A helical tyrosine of pyridoxamine 5'-phosphate oxidase, with nonpolar residues beside it and lysines nearby, marked the site where this nanobody was modelled. All structures and binding effects here were computed by structure prediction, not measured.

Target sequence: MAWKDALAEGEELVLATSAKSGKPNANIVISKGFYGGKLLINNCQMSATYKNLAENPSVCLVARKGGQYYRVKGRGQIHAAGKFFEEGLKREKSHKVKAVIAVSVKEVFDLDKVVKIRLPRSETL

Starting nanobody: EVQLVESGGGLVQPGGSLRLSCAASGSISYIIFTAWYRQAPGKGRELVAGIFRDGDTEYADSVKGRFTISRDNAKNTLYLQMNSLRPEDTAVYYCAFVKLNVETGDFTHYWGQGTLVTVSS

The predicted pose of the binder on its target:
């Protein structure tokens, strides 16, 4: 899966979230890769991202790796306990983890080819 | 500040059922995770079942198919329906709520005092 490689553990991503009002926020995050059908992100110190996700689970990610350029849309949920949190803790190497954001991917767009990537239903769980 | 009060524990025979309740009060905005944990004598506290803010659930493998977590948001009450109980389910069961402080980005874990479940012949 070419687009999943651009979101592999260790890759830098832009994460965009918005308040319930629509006010946007964006920052660079480090992917912790896929686990249990979700993309894991450790957002260690960013209260605005947590506040937005508590009100509005919609997320947009941008991944750029070599000649690859993708936009990923989905739902992000905050995990401060449970299996996704524990897995995010295992994968963190250098930062204290307050919570893990687990992203359910709903849409992937190839920004170089300007096409939407067809996703199997099982990958949106 | 969040206060949690568990109820519904007791003595039950193997194969029986119990329903635990956890009533929450106080400052309950921005609760992102609600769960039941249990602690058997001489063991650490373990997650039994949890509900995330989006409604997704998580279960320990040992209780899947036998236990059901649910919540009533209007009453701020978390439930655990425990069916097909076994002696190894004997433990003190704790309700937990995790709250996000939107100003600091910190997460606070609130716990009840626990309710004892004993499964014995």
């Amino acid at each position: 899966m070419a687009w999943k490689d651009a979101l592999a553990e260790g890759e830098e991503l832009v994460l965009a979230t918005s308040a319930k009002s629509g006010k946007p926020n964006a920052n660079i995050v480090i992917s912790k890769g896929f686990y249990g059908g979700k993309l894991l992100i450790n957002n260690c110190q960013m209260s605005a991202t947590y506040k937005n996700l508590a009100e509005n689970p919609s997320v947009c990610l941008v991944a750029r790796k070599g000649g690859q350029y993708y936009r990923v849309k989905g739902r992000g949920q905050i995990h401060a306990a449970g299996k996704f949190f524990e897995e995010g803790l295992k994968r963190e190497k250098s930062h204290k983890v307050k919570a893990v954001i687990a992203v359910s991917v709903k849409e992937v767009f190839d920004l170089d080819k300007v096409v939407k990537i067809r996703l199997p239903r099982s990958e949106t769980l | 500040e969040v206060q949690l009060v568990e109820s519904g524990g007791g003595l039950v025979q193997p194969g029986g059922s119990l329903r635990l309740s956890c009533a929450a009060s106080g400052s309950i905005s921005y609760i992102i995770f609600t769960a039941w944990y249990r602690q058997a004598p001489g063991k650490g506290r373990e997650l039994v079942a949890g509900i995330f803010r989006d409604g997704d659930t998580e279960y320990a493998d040992s209780v899947k198919g036998r236990f059901t977590i649910s919540r009533d948001n209007a009453k701020n009450t978390l439930y655990l329906q425990m069916n097909s109980l076994r002696p190894e389910d004997t433990a003190v069961y704790y309700c937990a709520f995790v709250k996000l402080n939107v100003e600091t980005g910190d997460f606070t874990h609130y716990w009840g005092q626990g309710t004892l479940v004993t499964v014995s012949s």

Numbering runs sequentially along each chain, without an antibody scheme. That tyrosine, target Y50, met L100 and F107 of the binder's CDR3. CDR1 lay against target A54, E55, I78 and A81, while CDR2 reached target K38, A54 and the stretch from Q77 to K83. All mutations below were in the binder, each made on the current lead, initially the starting design.

In round 1, F107L was predicted to be severely damaging. The phenylalanine had nestled among target Y50, I78, A80, K98 and A99, and with leucine the nanobody could not be placed reliably. A smaller side chain probably could not span that patch.

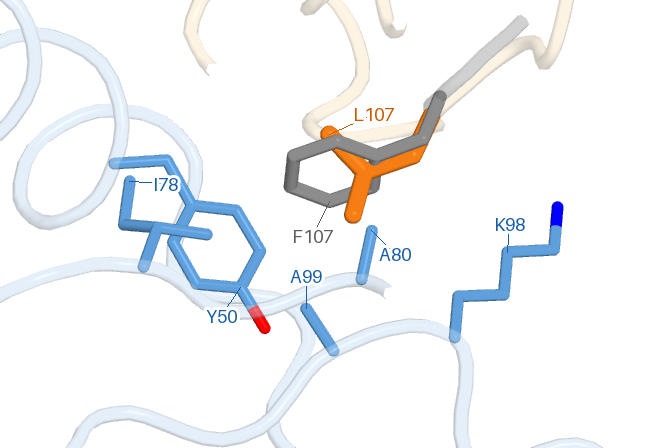
F107L beside target Y50, I78, A80, K98 and A99, with the old side chain gray, the new one orange and target residues blue. Dashes in these pictures mark polar contacts in a single prediction; a bond that most other predictions lack is treated as absent in the text.

E58Q, in CDR2, ranked lower than the current lead. Glutamine kept the hydrogen bond to the backbone of target K83 but lost contact with G82. Removing a negative charge next to a lysine may also have cost some attraction.

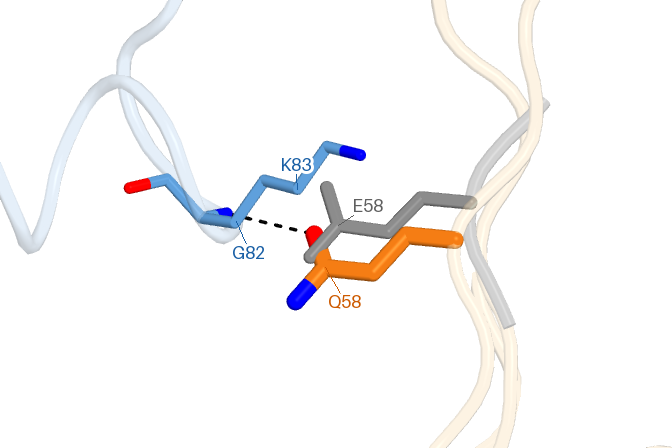
E58Q with target G82 and K83.

Round 3 combined V98I and V102P in CDR3, and predicted binding was much stronger. Isoleucine rested against target A80, which valine had only grazed, while proline kept the contact with target K51. Better filling and a stiffer loop were both plausible, but their contributions were not separated. Both mutations were carried forward in the new lead.

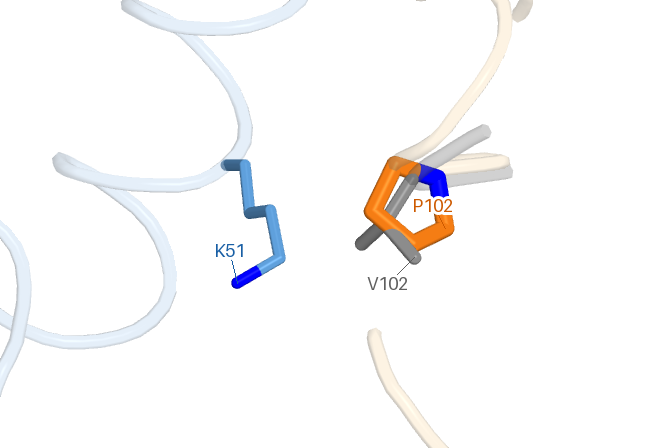
V102P next to target K51.

Y30H, in CDR1, was predicted to weaken binding greatly. Tyrosine had lain against target A54 and hydrogen-bonded to E55, whereas the variant gave no dependable complex. The shorter histidine may have been unable to do both jobs.

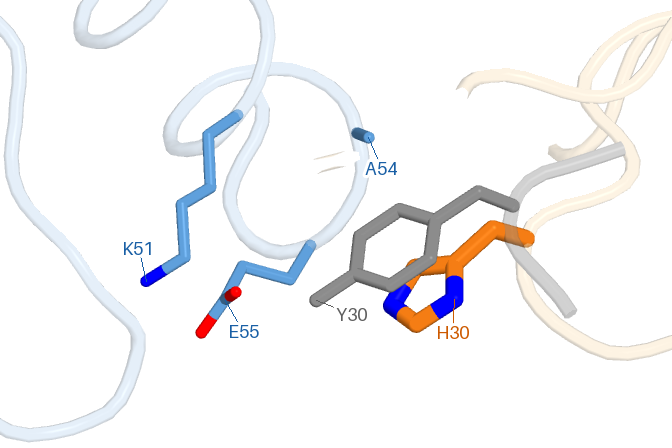
Y30H with target K51, A54 and E55.

P102W ranked far below the current lead. Proline had sat against target K51, and with tryptophan the binding position became uncertain. Added bulk or the loss of proline's backbone restraint could have been responsible.

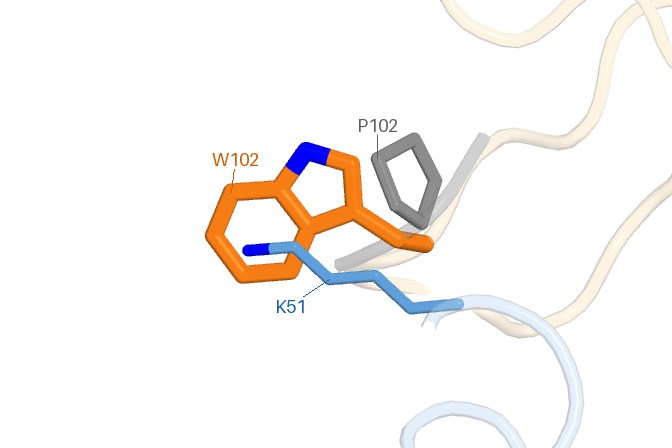
P102W beside target K51.

In round 6, I98T made predicted binding much weaker. Threonine hardly reached target A80. Binder Y30 gained a contact with target K51, but binder F33 left A81, and E58 lost its G82 contact and its hydrogen bond to K83. A smaller, more polar residue here seemed to loosen the neighbouring interface.

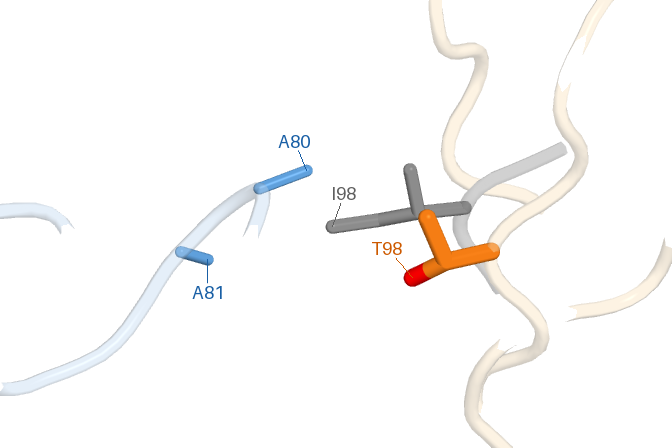
I98T near target A80 and A81.

P102K was predicted to be highly damaging. Lysine still touched target K51, so the contacts alone did not explain the drop. Two adjacent positive charges and a more flexible loop were possible causes.

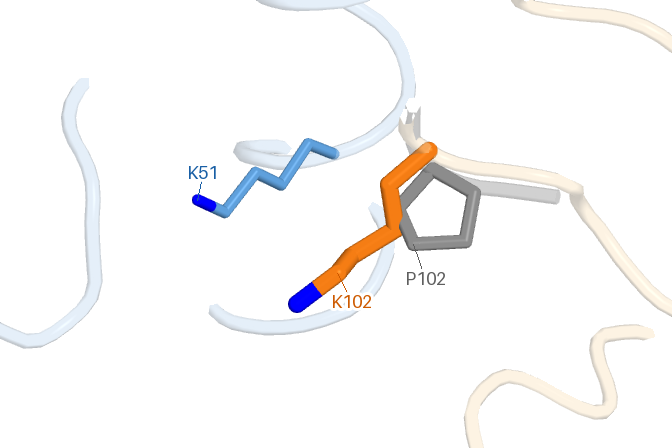
P102K alongside target K51.

G105T, in CDR3, was predicted to weaken binding. Glycine had only brushed target S47, Y50 and K98, while threonine leaned on the first two and hydrogen-bonded to the third. The extra contacts did not account for the result, though a branched residue may have strained the loop.

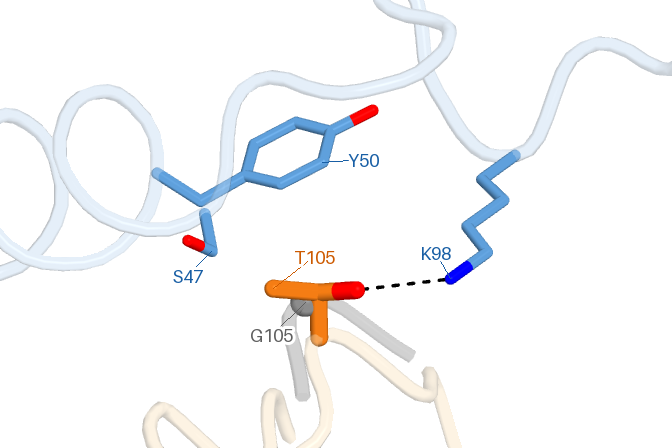
G105T among target S47, Y50 and K98.

With L100A, the design ranked far lower. Leucine had covered part of target Y50, and trimming it to a methyl group left no trustworthy model of the complex. The tyrosine ring likely needed a sizeable nonpolar partner.

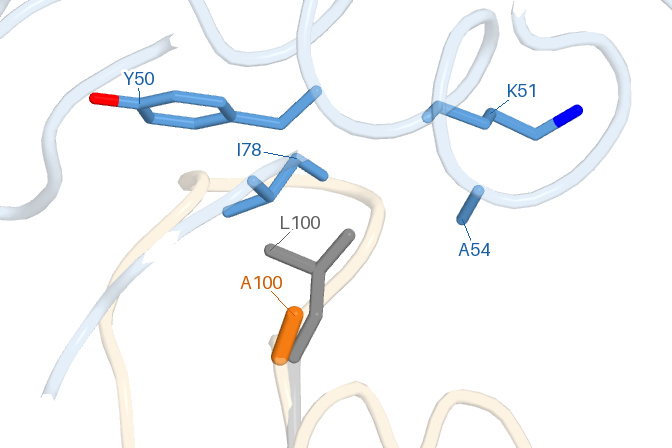
L100A laid onto the earlier design's pose, with target Y50, K51, A54 and I78.

Round 10 paired R53I with F107V and was predicted to weaken binding sharply. Isoleucine stayed against target A54 without arginine's hydrogen bond to its backbone. Valine retained only A80 from the phenylalanine's broad patch, and binder Y30 lost its bond to target E55. Given round 1, shrinking position 107 was a reasonable suspect, although this pair could not establish it.

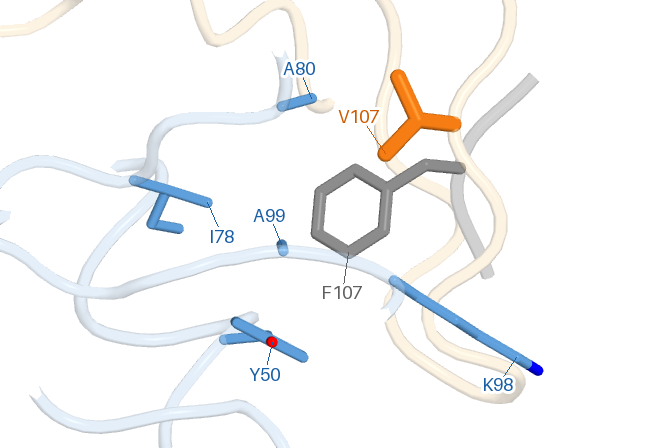
F107V with target Y50, I78, A80, K98 and A99.

F52Y with G105S was predicted to be tolerated, ranking about level with the current lead. Tyrosine kept the ring's contact with target H79 but lost Q77. Serine touched target S47 and Y50 and hydrogen-bonded to the S47 backbone, and binder E103 gained a salt bridge to target K51. Gains and losses may have cancelled, and neither mutation was kept.

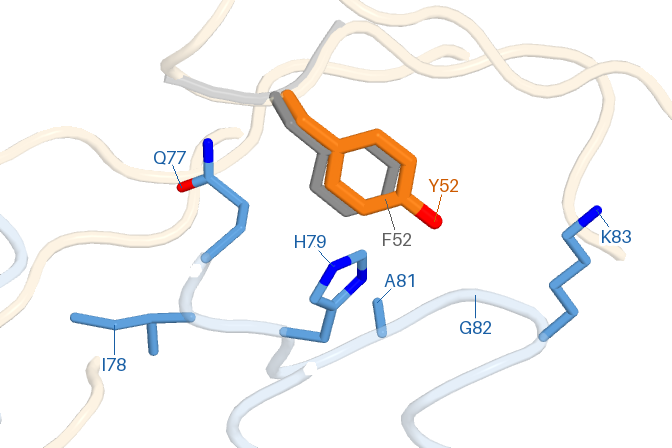
F52Y beside the target stretch that includes Q77, H79 and K83.

F52E together with I98L ranked lower. Glutamate hydrogen-bonded to target H79 but gave up Q77, while leucine still met A80. Further away, binder Y30 lost its bond to target E55 and binder R53 no longer lay against A54. These losses may have outweighed the gains, which included a salt bridge from binder E103 to target K51.

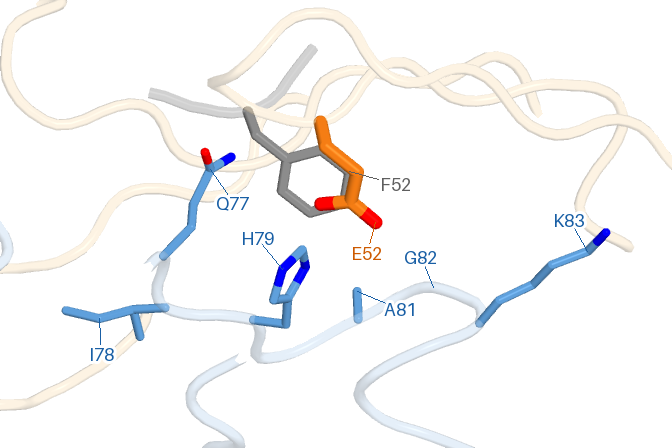
F52E near target Q77, H79 and K83.

For F52W plus T104S, predicted binding was far weaker. F52 had contacted target Q77 and H79, whereas T104 had only skimmed S47 and K98. No reliable arrangement emerged for the variant, so crowding by tryptophan was only a guess.

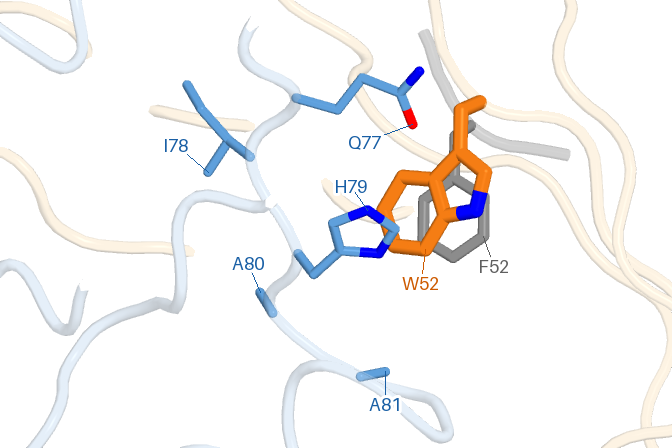
F52W with target Q77 through A81.

Round 14 introduced D54E and I98R, a pair predicted to be very damaging. Binder D54 had touched target Q77 and I98 had touched A80, but the variant could not be positioned with confidence. A long, charged arginine seemed a poor match for alanine, though D54E could have contributed.

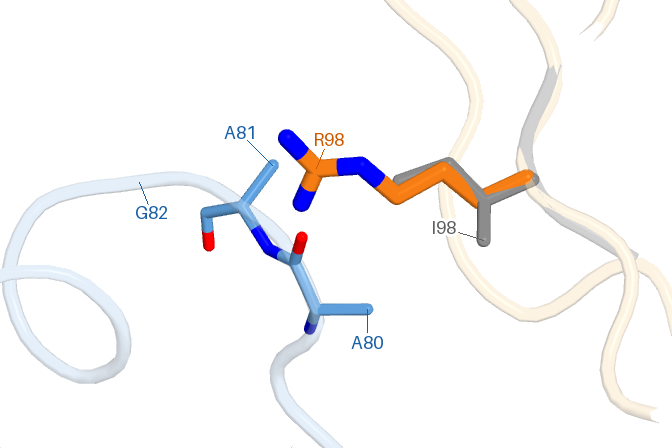
I98R laid onto the earlier design's pose, with target A80, A81 and G82.

I98F with P102M ranked much lower. Phenylalanine reached target A81 as well as A80, and methionine stayed on K51 while adding a hydrogen bond from its own backbone. Binder Y30, however, came away from target A54. Overfilling position 98 or losing the proline may have mattered more than the new contacts.

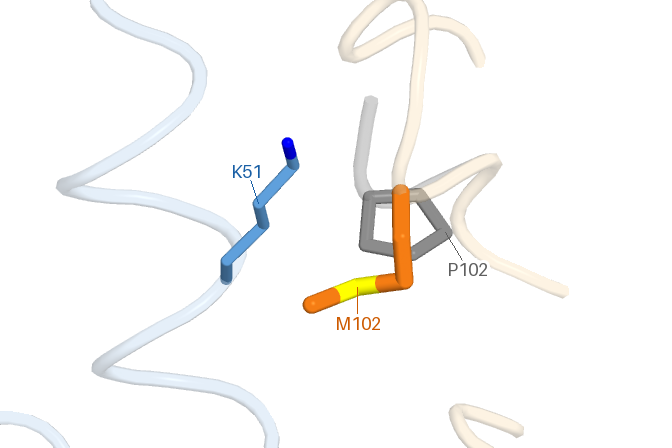
P102M next to target K51.

D56Q, in CDR2, was predicted to weaken binding substantially. A salt bridge to target K38 became a hydrogen bond from a neutral side chain, and binder E58 lost contact with G82. This suggested that the charge itself was useful.

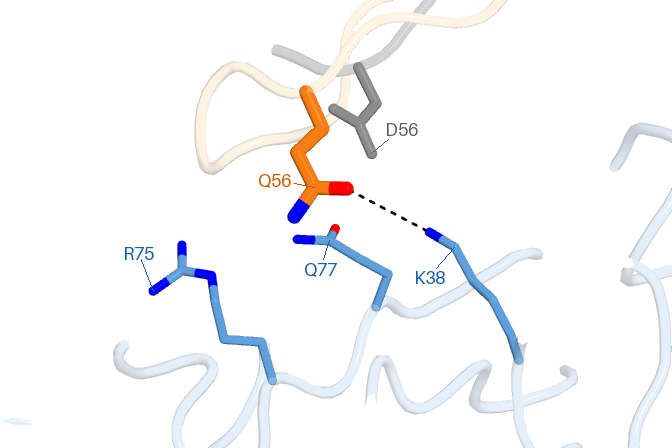
D56Q with target K38, R75 and Q77.

With E58D, predicted binding was weaker. Glutamate had reached target G82 and K83, but aspartate held no consistent contact, and binder F33 slipped off A81. Alongside E58Q, this implied that both length and charge counted.

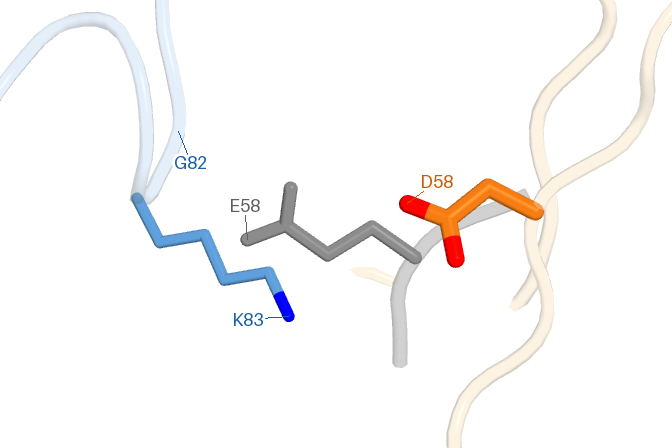
E58D near target G82 and K83.

R53L, in CDR2, was predicted to be advantageous and became the current lead. Leucine stayed against target A54 while giving up arginine's hydrogen bond to that backbone. A nonpolar side chain may have suited the alanine better, or shedding a positive charge may have helped at a lysine-rich site.

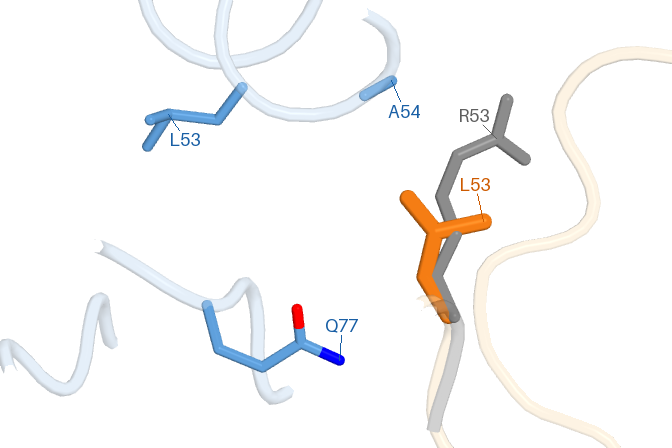
Binder R53L with the target's own L53, A54 and Q77.

The best design overall carried R53L, V98I and V102P. It ranked far above the start, with a confidently predicted interface.

Final nanobody: EVQLVESGGGLVQPGGSLRLSCAASGSISYIIFTAWYRQAPGKGRELVAGIFLDGDTEYADSVKGRFTISRDNAKNTLYLQMNSLRPEDTAVYYCAFIKLNPETGDFTHYWGQGTLVTVSS

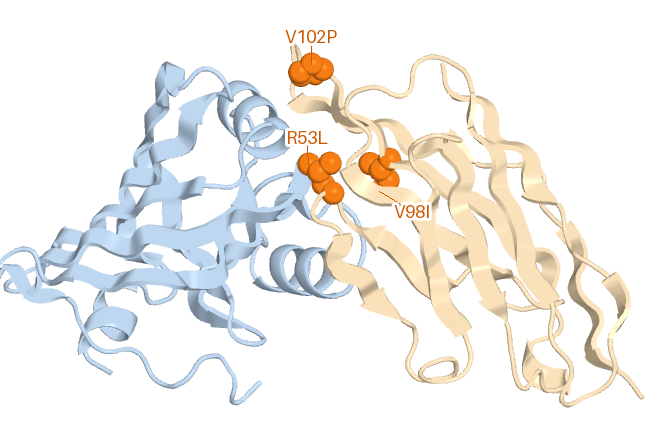
The whole final complex, with the target pale blue, the binder pale orange and side chains that differ from the start as orange spheres.

Taken together, the predictions favored a closely fitted, nonpolar CDR3: phenylalanine at 107 across target Y50, I78, A80, K98 and A99, leucine at 100 on Y50, isoleucine at 98 on A80, and proline at 102 beside K51. Around target A54, they favored leucine at binder position 53 and tyrosine at 30, which also bonded to E55. Binder position 52 did well with phenylalanine against target H79, and tyrosine was tolerated there in combination with G105S.

Near the target's lysines, the predictions preferred binder E58 by K83 and binder D56, although the latter's salt bridge to K38 was not among the final contacts. Binder D106 and framework D61 paired with target K98 and K83 respectively, but were never varied.

The changes to avoid, by these predictions, were shrinking binder positions 98, 100 or 107, neutralizing 56 or 58, shortening 30 or 58, placing tryptophan or lysine at 102, and putting threonine at 105. Extra contacts alone were a poor guide, since several variants gained them and still ranked lower.